Mutational analysis of a minibinder against a GHMP kinase

The target is a GHMP kinase from Flavobacteriaceae.

Target sequence: MEQTFYSHGKLLLTAEYLVLDGAKALALPSKMGQFLHVKTIPKPQIIWTSFDVDNSVWFQDILPFEAIINSQADANSEPSIKQTLLAILHEAYKLNPLFLSEKNGYEVQTTLTFSRHWGLGTSSTLINNIAQWTQTNAYLLLQNSFGGSGYDIACAKHKQPIVYELQHGNPKVTPVFFRPHFTANIYFLYLNQKQSSKTAIANYRKKQHDLDDEVPKINQITQSLLEANDLNLFANLLEKHENLMSTILEIQTVKEYLFADFDGVVKSLGAWGGDFVMVVCRQNPAAYFKAKGYPVLIPYDNMIL

Starting minibinder sequence: MSLRELIRRAVDKYKDDSVQLQLNLVFMFFELYGDSVSEENKEGRHKELKEFFREKRENPDMTEEETVERLLEIFKKYS

All structures and effects on binding are computed rather than measured, and they may be mistaken.

Candidate 1 introduces E5V/Y14S/L23F into the starting design, the initial template. In binder helix 1, E5 has no lasting target contact and Y14 grazes target G147, G148 and S149, while L23 in helix 2 rests against target L20. The combination is predicted to impair binding severely and is dropped. The binder cannot be placed reliably on the target, so no contacts are available to explain the loss or assign it to one mutation.

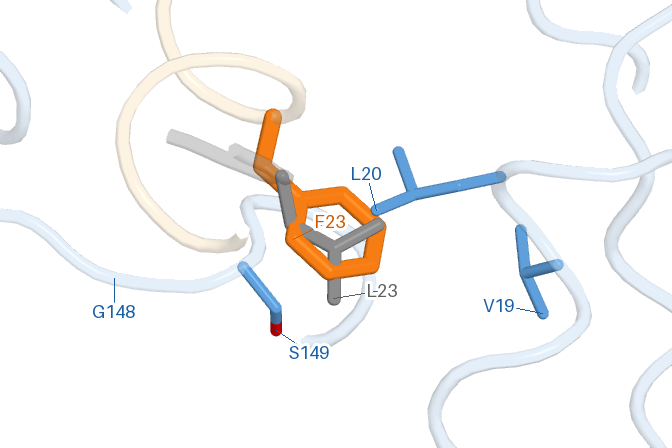
L23F is shown near target V19, L20, G148 and S149, with the old side chain gray, the new one orange and target residues blue. Dashes in these pictures mark polar contacts in a single prediction; a bond that most other predictions lack is treated as absent in the text.

Candidate 2 carries V26I/F27A/F30H, all in helix 2. V26 lies against target L166 and P171, F27 against target Y139 and G150, and F30 against target N170 and P171. This candidate is a far better predicted binder and becomes the template. I26 keeps the same partners, A27 only brushes G150 and P171, and H30 hydrogen bonds to N170 while staying against P171. The surface may prefer less bulk at position 27 and a polar ring at 30, although the individual contributions are unresolved.

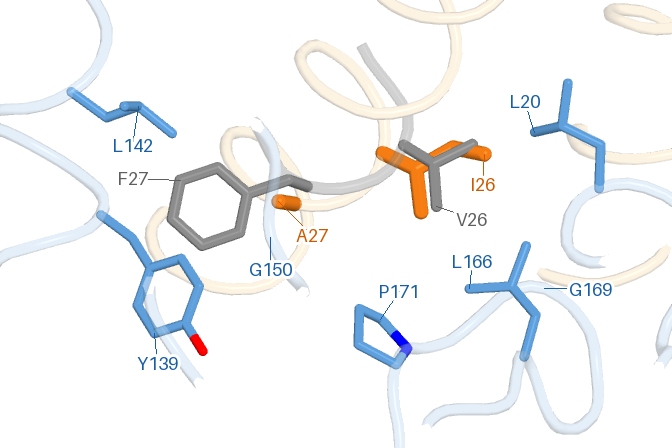
F27A and V26I are shown with target Y139, G150, L166 and P171.

Candidate 3 makes the single mutation N24T in helix 2, where N24 hydrogen bonds to the backbone of target G148. The change is expected to enhance affinity and is carried forward. T24 sits against target G147 and G148. Binder L6 also meets target N144, and binder R9 and K13 regain hydrogen bonds to the backbone of target S145 and G147. A short, branched side chain probably fits this glycine-rich loop more closely, letting helix 1 settle beside it.

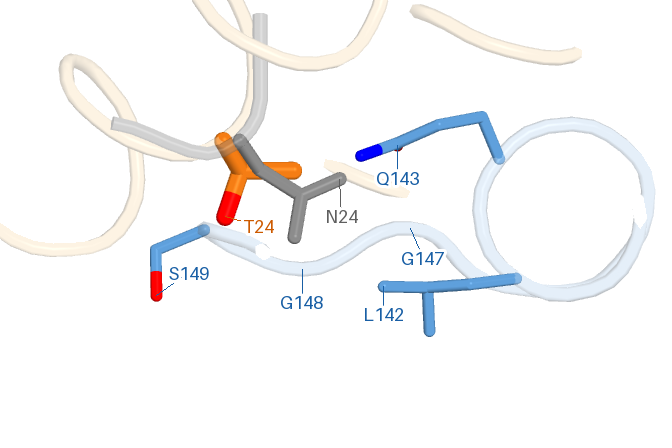
N24T is shown beside target G147, G148 and S149.

Candidate 4 tests R8Q/H46F. R8 in helix 1 skims target A75, and H46 in helix 3 hydrogen bonds to the backbone of target L20 and touches target G169. Predicted binding is essentially unchanged, and the template is kept. Q8 rests on A75, while F46 contacts target L166 and G169. The added nonpolar contact may offset the lost hydrogen bond.

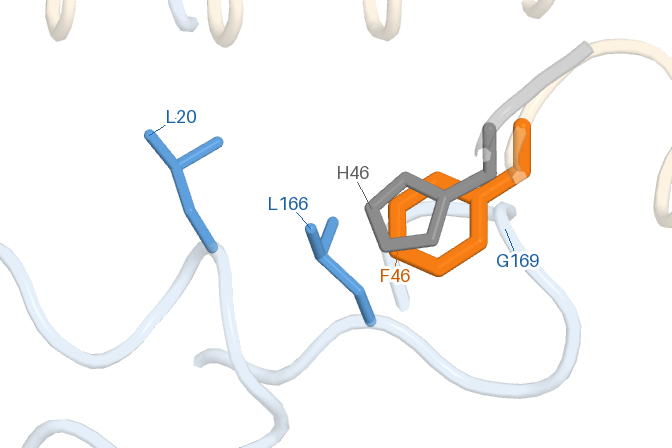
H46F is shown with target L20, L166 and G169.

Candidate 5, A27F/K42R, restores the original ring in helix 2 and lengthens a basic side chain in helix 3. In the template, A27 contacts target S149 and K42 contacts target N170. The candidate underperforms in silico and is set aside. F27 reaches target Y139, S149, G150, Y164 and P171, and R42 adds a hydrogen bond to the backbone of target H168. Binder Y14 and E39 also gain contacts, but binder L6 and L32 lose theirs with target N144 and Q143. In line with candidate 2, bulk at 27 may displace neighbouring packing, though an effect of K42R cannot be excluded.

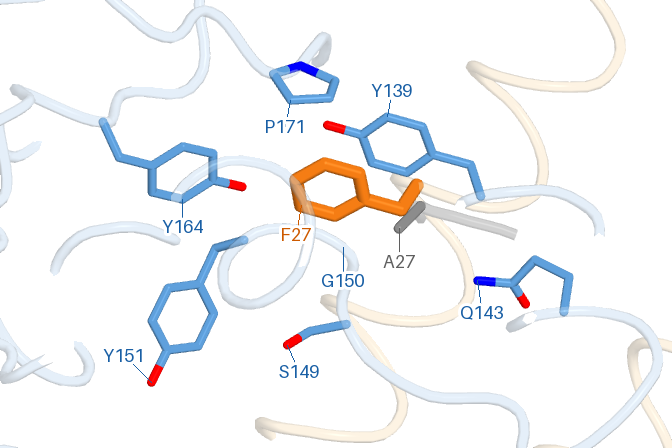
A27F is shown among target Y139, S149, G150, Y164 and P171.

Candidate 6 combines K13W/D17F/E39H. K13 in helix 1 hydrogen bonds to the backbone of target G147, D17 in the following loop touches target I201, and E39 in helix 3 hydrogen bonds to target N170. Together the mutations are expected to reduce affinity sharply, and none is retained. No dependable bound arrangement emerges. Replacing three charged residues with rings may crowd the interface, but the cause remains open.

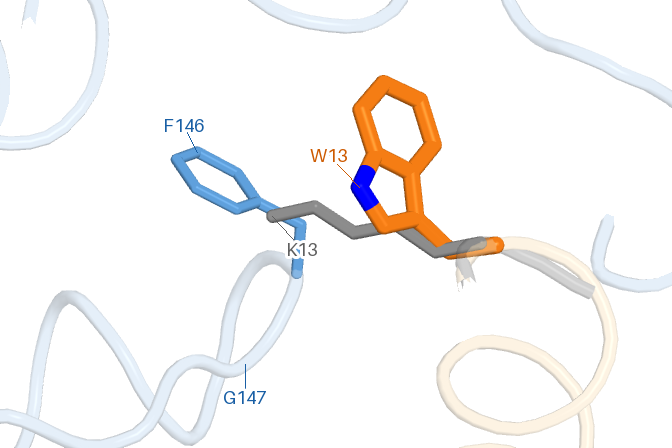
K13W is shown near target F146 and G147, with the variant laid onto the template's pose.

Candidate 7 pairs K13F/L23F, altering the lysine bonded to target G147 and the leucine seated on target V19 and L20. It is a much poorer predicted binder, so the template stands. F13 lies on target F146 and F23 keeps the leucine's partners. Although binder E43 gains a backbone hydrogen bond with target H168, binder L6, R9 and V19 lose contacts with target N144, S145 and L20, respectively. L23F is shared with candidate 1, which suggests that a ring is too large here, but neither candidate isolates it.

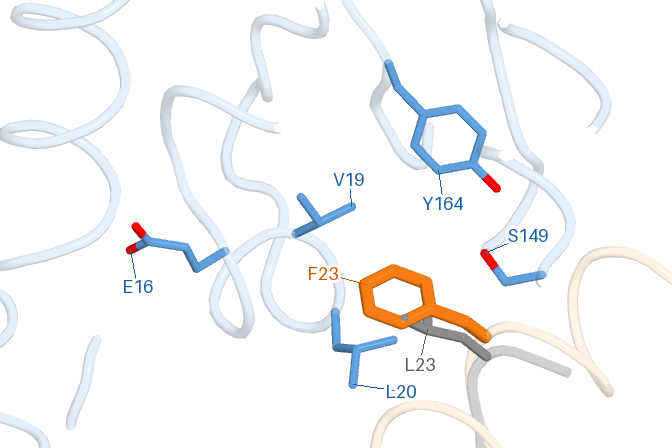
L23F is shown with target V19, L20, S149 and Y164.

Candidate 8 carries K13I/K50S. Besides the lysine at target G147, it replaces K50 of helix 3, which forms a salt bridge with target D21 and touches target Q208 and H209. It performs on a par with the template in silico and is not adopted. I13 leans on target F146, and S50 scarcely reaches target R205 and Q208. New contacts elsewhere, including a salt bridge from binder K15 to target E78, may compensate, or the original bonds may contribute little.

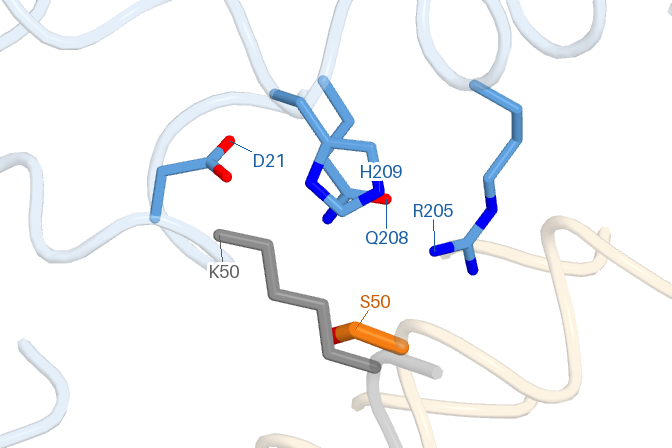
K50S is shown with target D21, R205, Q208 and H209.

Candidate 9 introduces E31H in helix 2, where E31 lies against target Y139 and Q143. Expected affinity stays about level, and E31 is kept. H31 contacts only Y139, which suggests that neither the negative charge nor the Q143 contact is essential at this position.

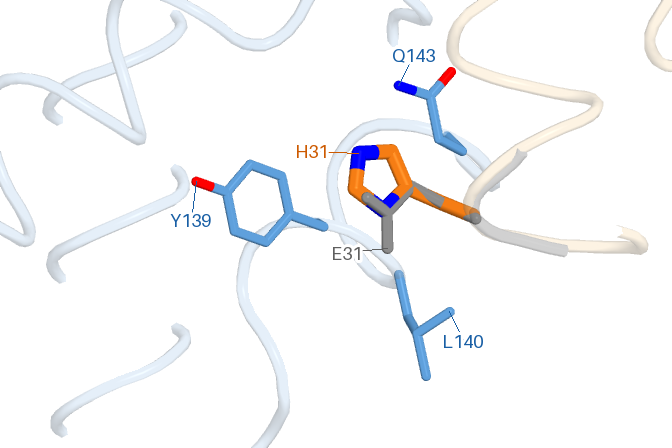
E31H is shown beside target Y139, L140 and Q143.

Candidate 10, K50G, removes the side chain that pairs with target D21 and touches target Q208 and H209. The mutation is predicted to be neutral and is not carried forward. G50 makes no persistent contact, and binder R54 no longer rests on target H209. As with K50S, the salt bridge appears dispensable, perhaps because pairing the charges barely repays the cost of removing their water.

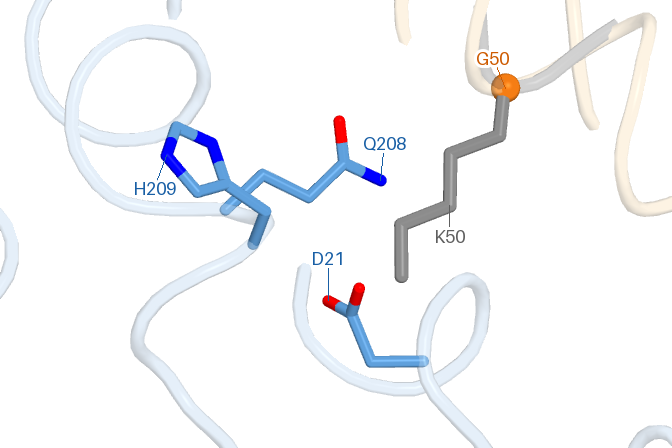
K50G is shown with target D21, Q208 and H209.

Candidate 11 tests R8Q alone, at the helix 1 residue that lightly touches target A75. It is a comparable predicted binder, leaving the template unchanged. Here Q8 has no stable partner, so its contact with A75 in candidate 4 is probably marginal.

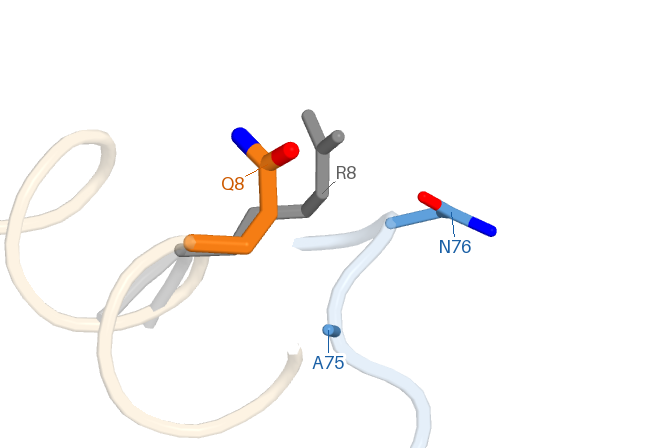
R8Q is shown near target A75 and N76.

Candidate 12 isolates K13I, replacing the hydrogen bond donor to the backbone of target G147. Predicted binding hardly moves, and K13 stays. I13 again lies on target F146, and binder E43 comes against target H168. Nonpolar packing apparently can substitute for the hydrogen bond, so losing that bond is unlikely by itself to explain candidates 6 and 7.

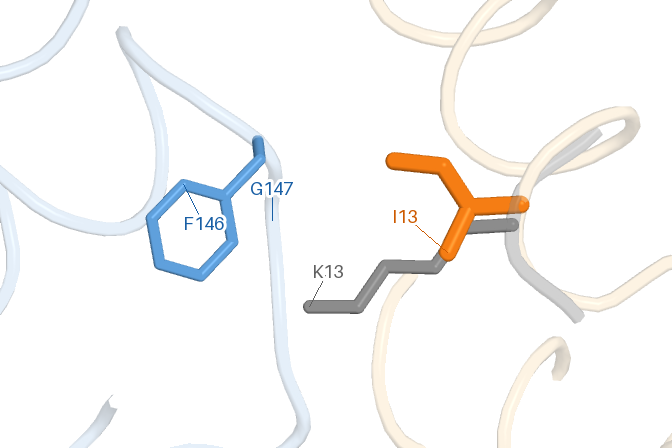
K13I is shown with target F146 and G147.

Candidate 13 introduces D12L/R57Q. D12 in helix 1 has no regular partner on the target, while R57 in helix 3 lies along target R205 and K206. The pair is predicted to improve binding and becomes part of the template. L12 contacts target N76 and S77, Q57 contacts target A202 and R205, and binder R8 and R9 now reach target N76 and P79. Leucine may extend the interface along this target loop, and glutamine may ease repulsion beside two basic residues. Either or both could account for the gain.

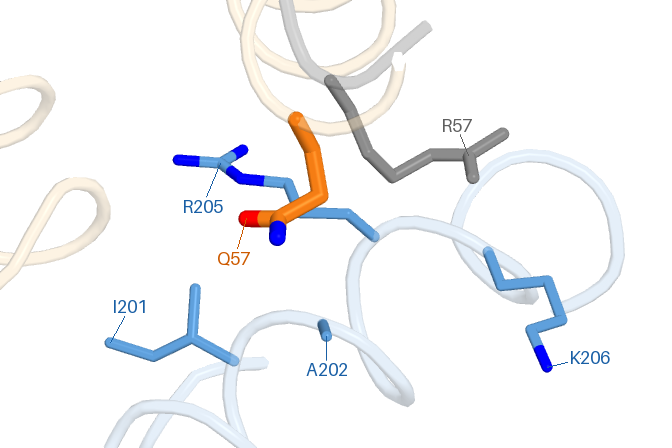
R57Q is shown with target I201, A202, R205 and K206.

Candidate 14 carries V19M/Q20H/E51S. Binder V19 in helix 2 nestles among target Y17, L20, I201 and Y204, whereas its neighbour Q20 and E51 in helix 3 only graze target S149 and H209, respectively. The set is expected to reduce affinity and is discarded. M19 keeps the valine's partners except Y204, H20 meets target W272, and S51 makes no lasting contact. Flexible methionine may fit the hydrophobic pocket less snugly than valine, although the other mutations could contribute.

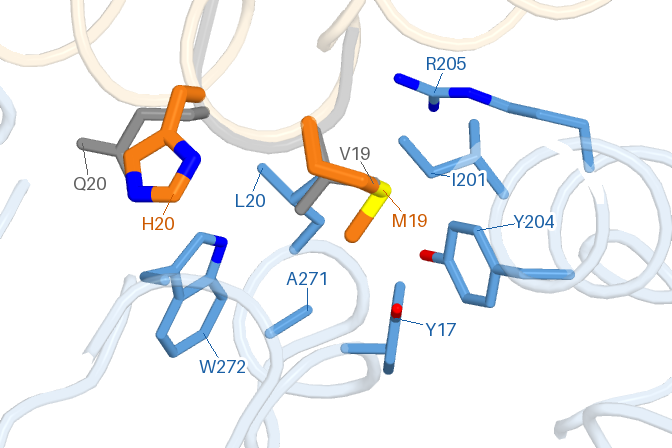
V19M and Q20H are shown with target Y17, L20, I201, Y204 and W272.

Candidate 15 tests V19H/K42E, changing the same pocket valine and the helix 3 lysine that rests on target N170. It underperforms by a wide margin in silico and is not kept. H19 stays against target L20 and Y204 but leaves Y17 and I201, forming hydrogen bonds with the backbone of target R205 and K207. E42 hydrogen bonds to N170. Meanwhile, binder S18 loses its hydrogen bonds to R205, and binder R9 leaves target P79. A polar ring probably suits the pocket poorly and disturbs the adjacent serine, but the charge reversal at 42 may also matter.

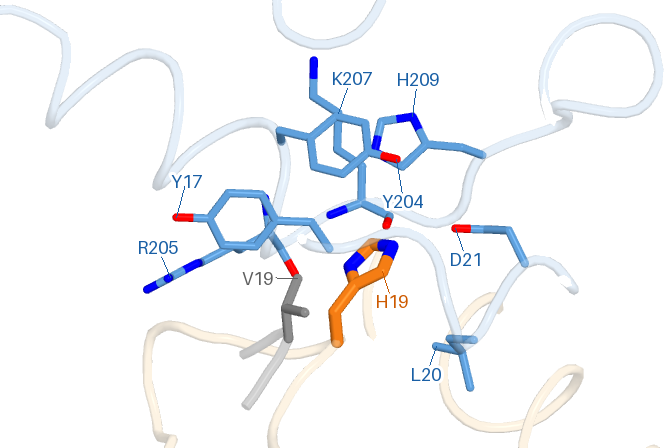
V19H is shown among target Y17, L20, Y204, R205 and K207.

Candidate 16 makes E43A/R54K in helix 3, where E43 hydrogen bonds to target H168 and R54 both bonds to and lies against target H209. No appreciable change in affinity is predicted, and the template is retained. A43 has only a glancing contact with H168, as does K54 with target R205 and H209. These hydrogen bonds to target loops therefore seem to add little.

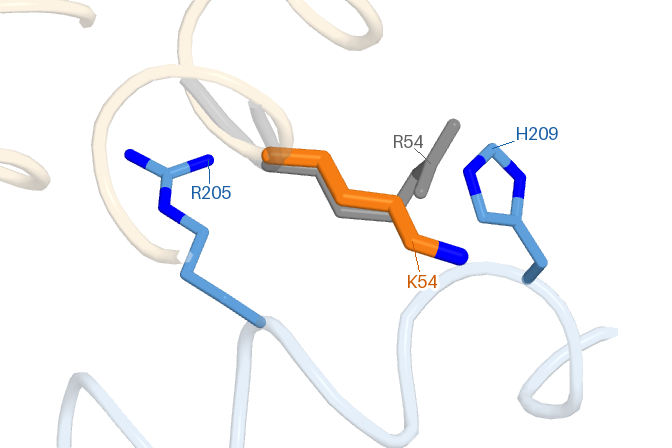
R54K is shown beside target R205 and H209.

The best design overall is candidate 13, which carries D12L/N24T/V26I/F27A/F30H/R57Q. It is a far better predicted binder than the starting design, and its interface is modelled with confidence.

Final minibinder sequence: MSLRELIRRAVLKYKDDSVQLQLTLIAMFHELYGDSVSEENKEGRHKELKEFFREKQENPDMTEEETVERLLEIFKKYS

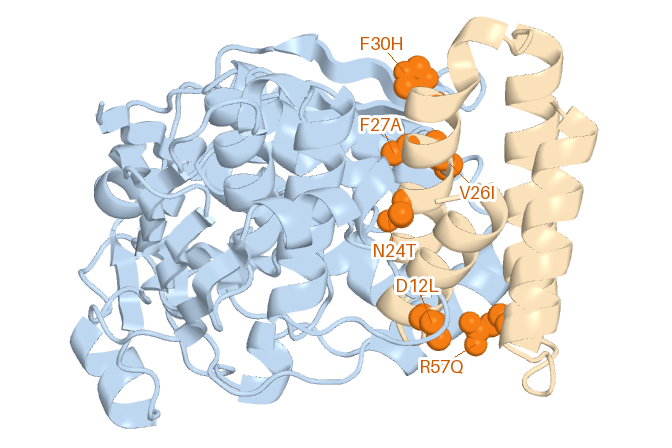
The final complex is shown with the target pale blue, the binder pale orange and side chains that differ from the start as orange spheres.

For this target, the predictions favor an interface built on compact side chains in binder helix 2. Valine at 19 occupies the pocket of target Y17, L20, I201 and Y204, leucine at 23 covers target V19 and L20, and binder S18 and Q22 hydrogen bond to target R205. Threonine at 24, against target G147 and G148, is the only gain traced to a single mutation. Isoleucine at 26, alanine at 27 and histidine at 30 are favored as a group, facing target L166, S149 and P171. On the flanking helices, leucine at 12 near target N76 and S77 and neutral glutamine at 57 near target R205 are favored as a pair.

The predictions disfavor combinations that put large aromatic residues at binder positions 13, 23 or 27, or methionine or histidine at 19, although none of these is tested alone. They tolerate isoleucine at 13 and the substitutions tried at 8, 31, 43, 46, 50 and 54. A close fit along helix 2 thus appears to matter more to predicted affinity than added bulk or the polar bonds at the edge of the interface.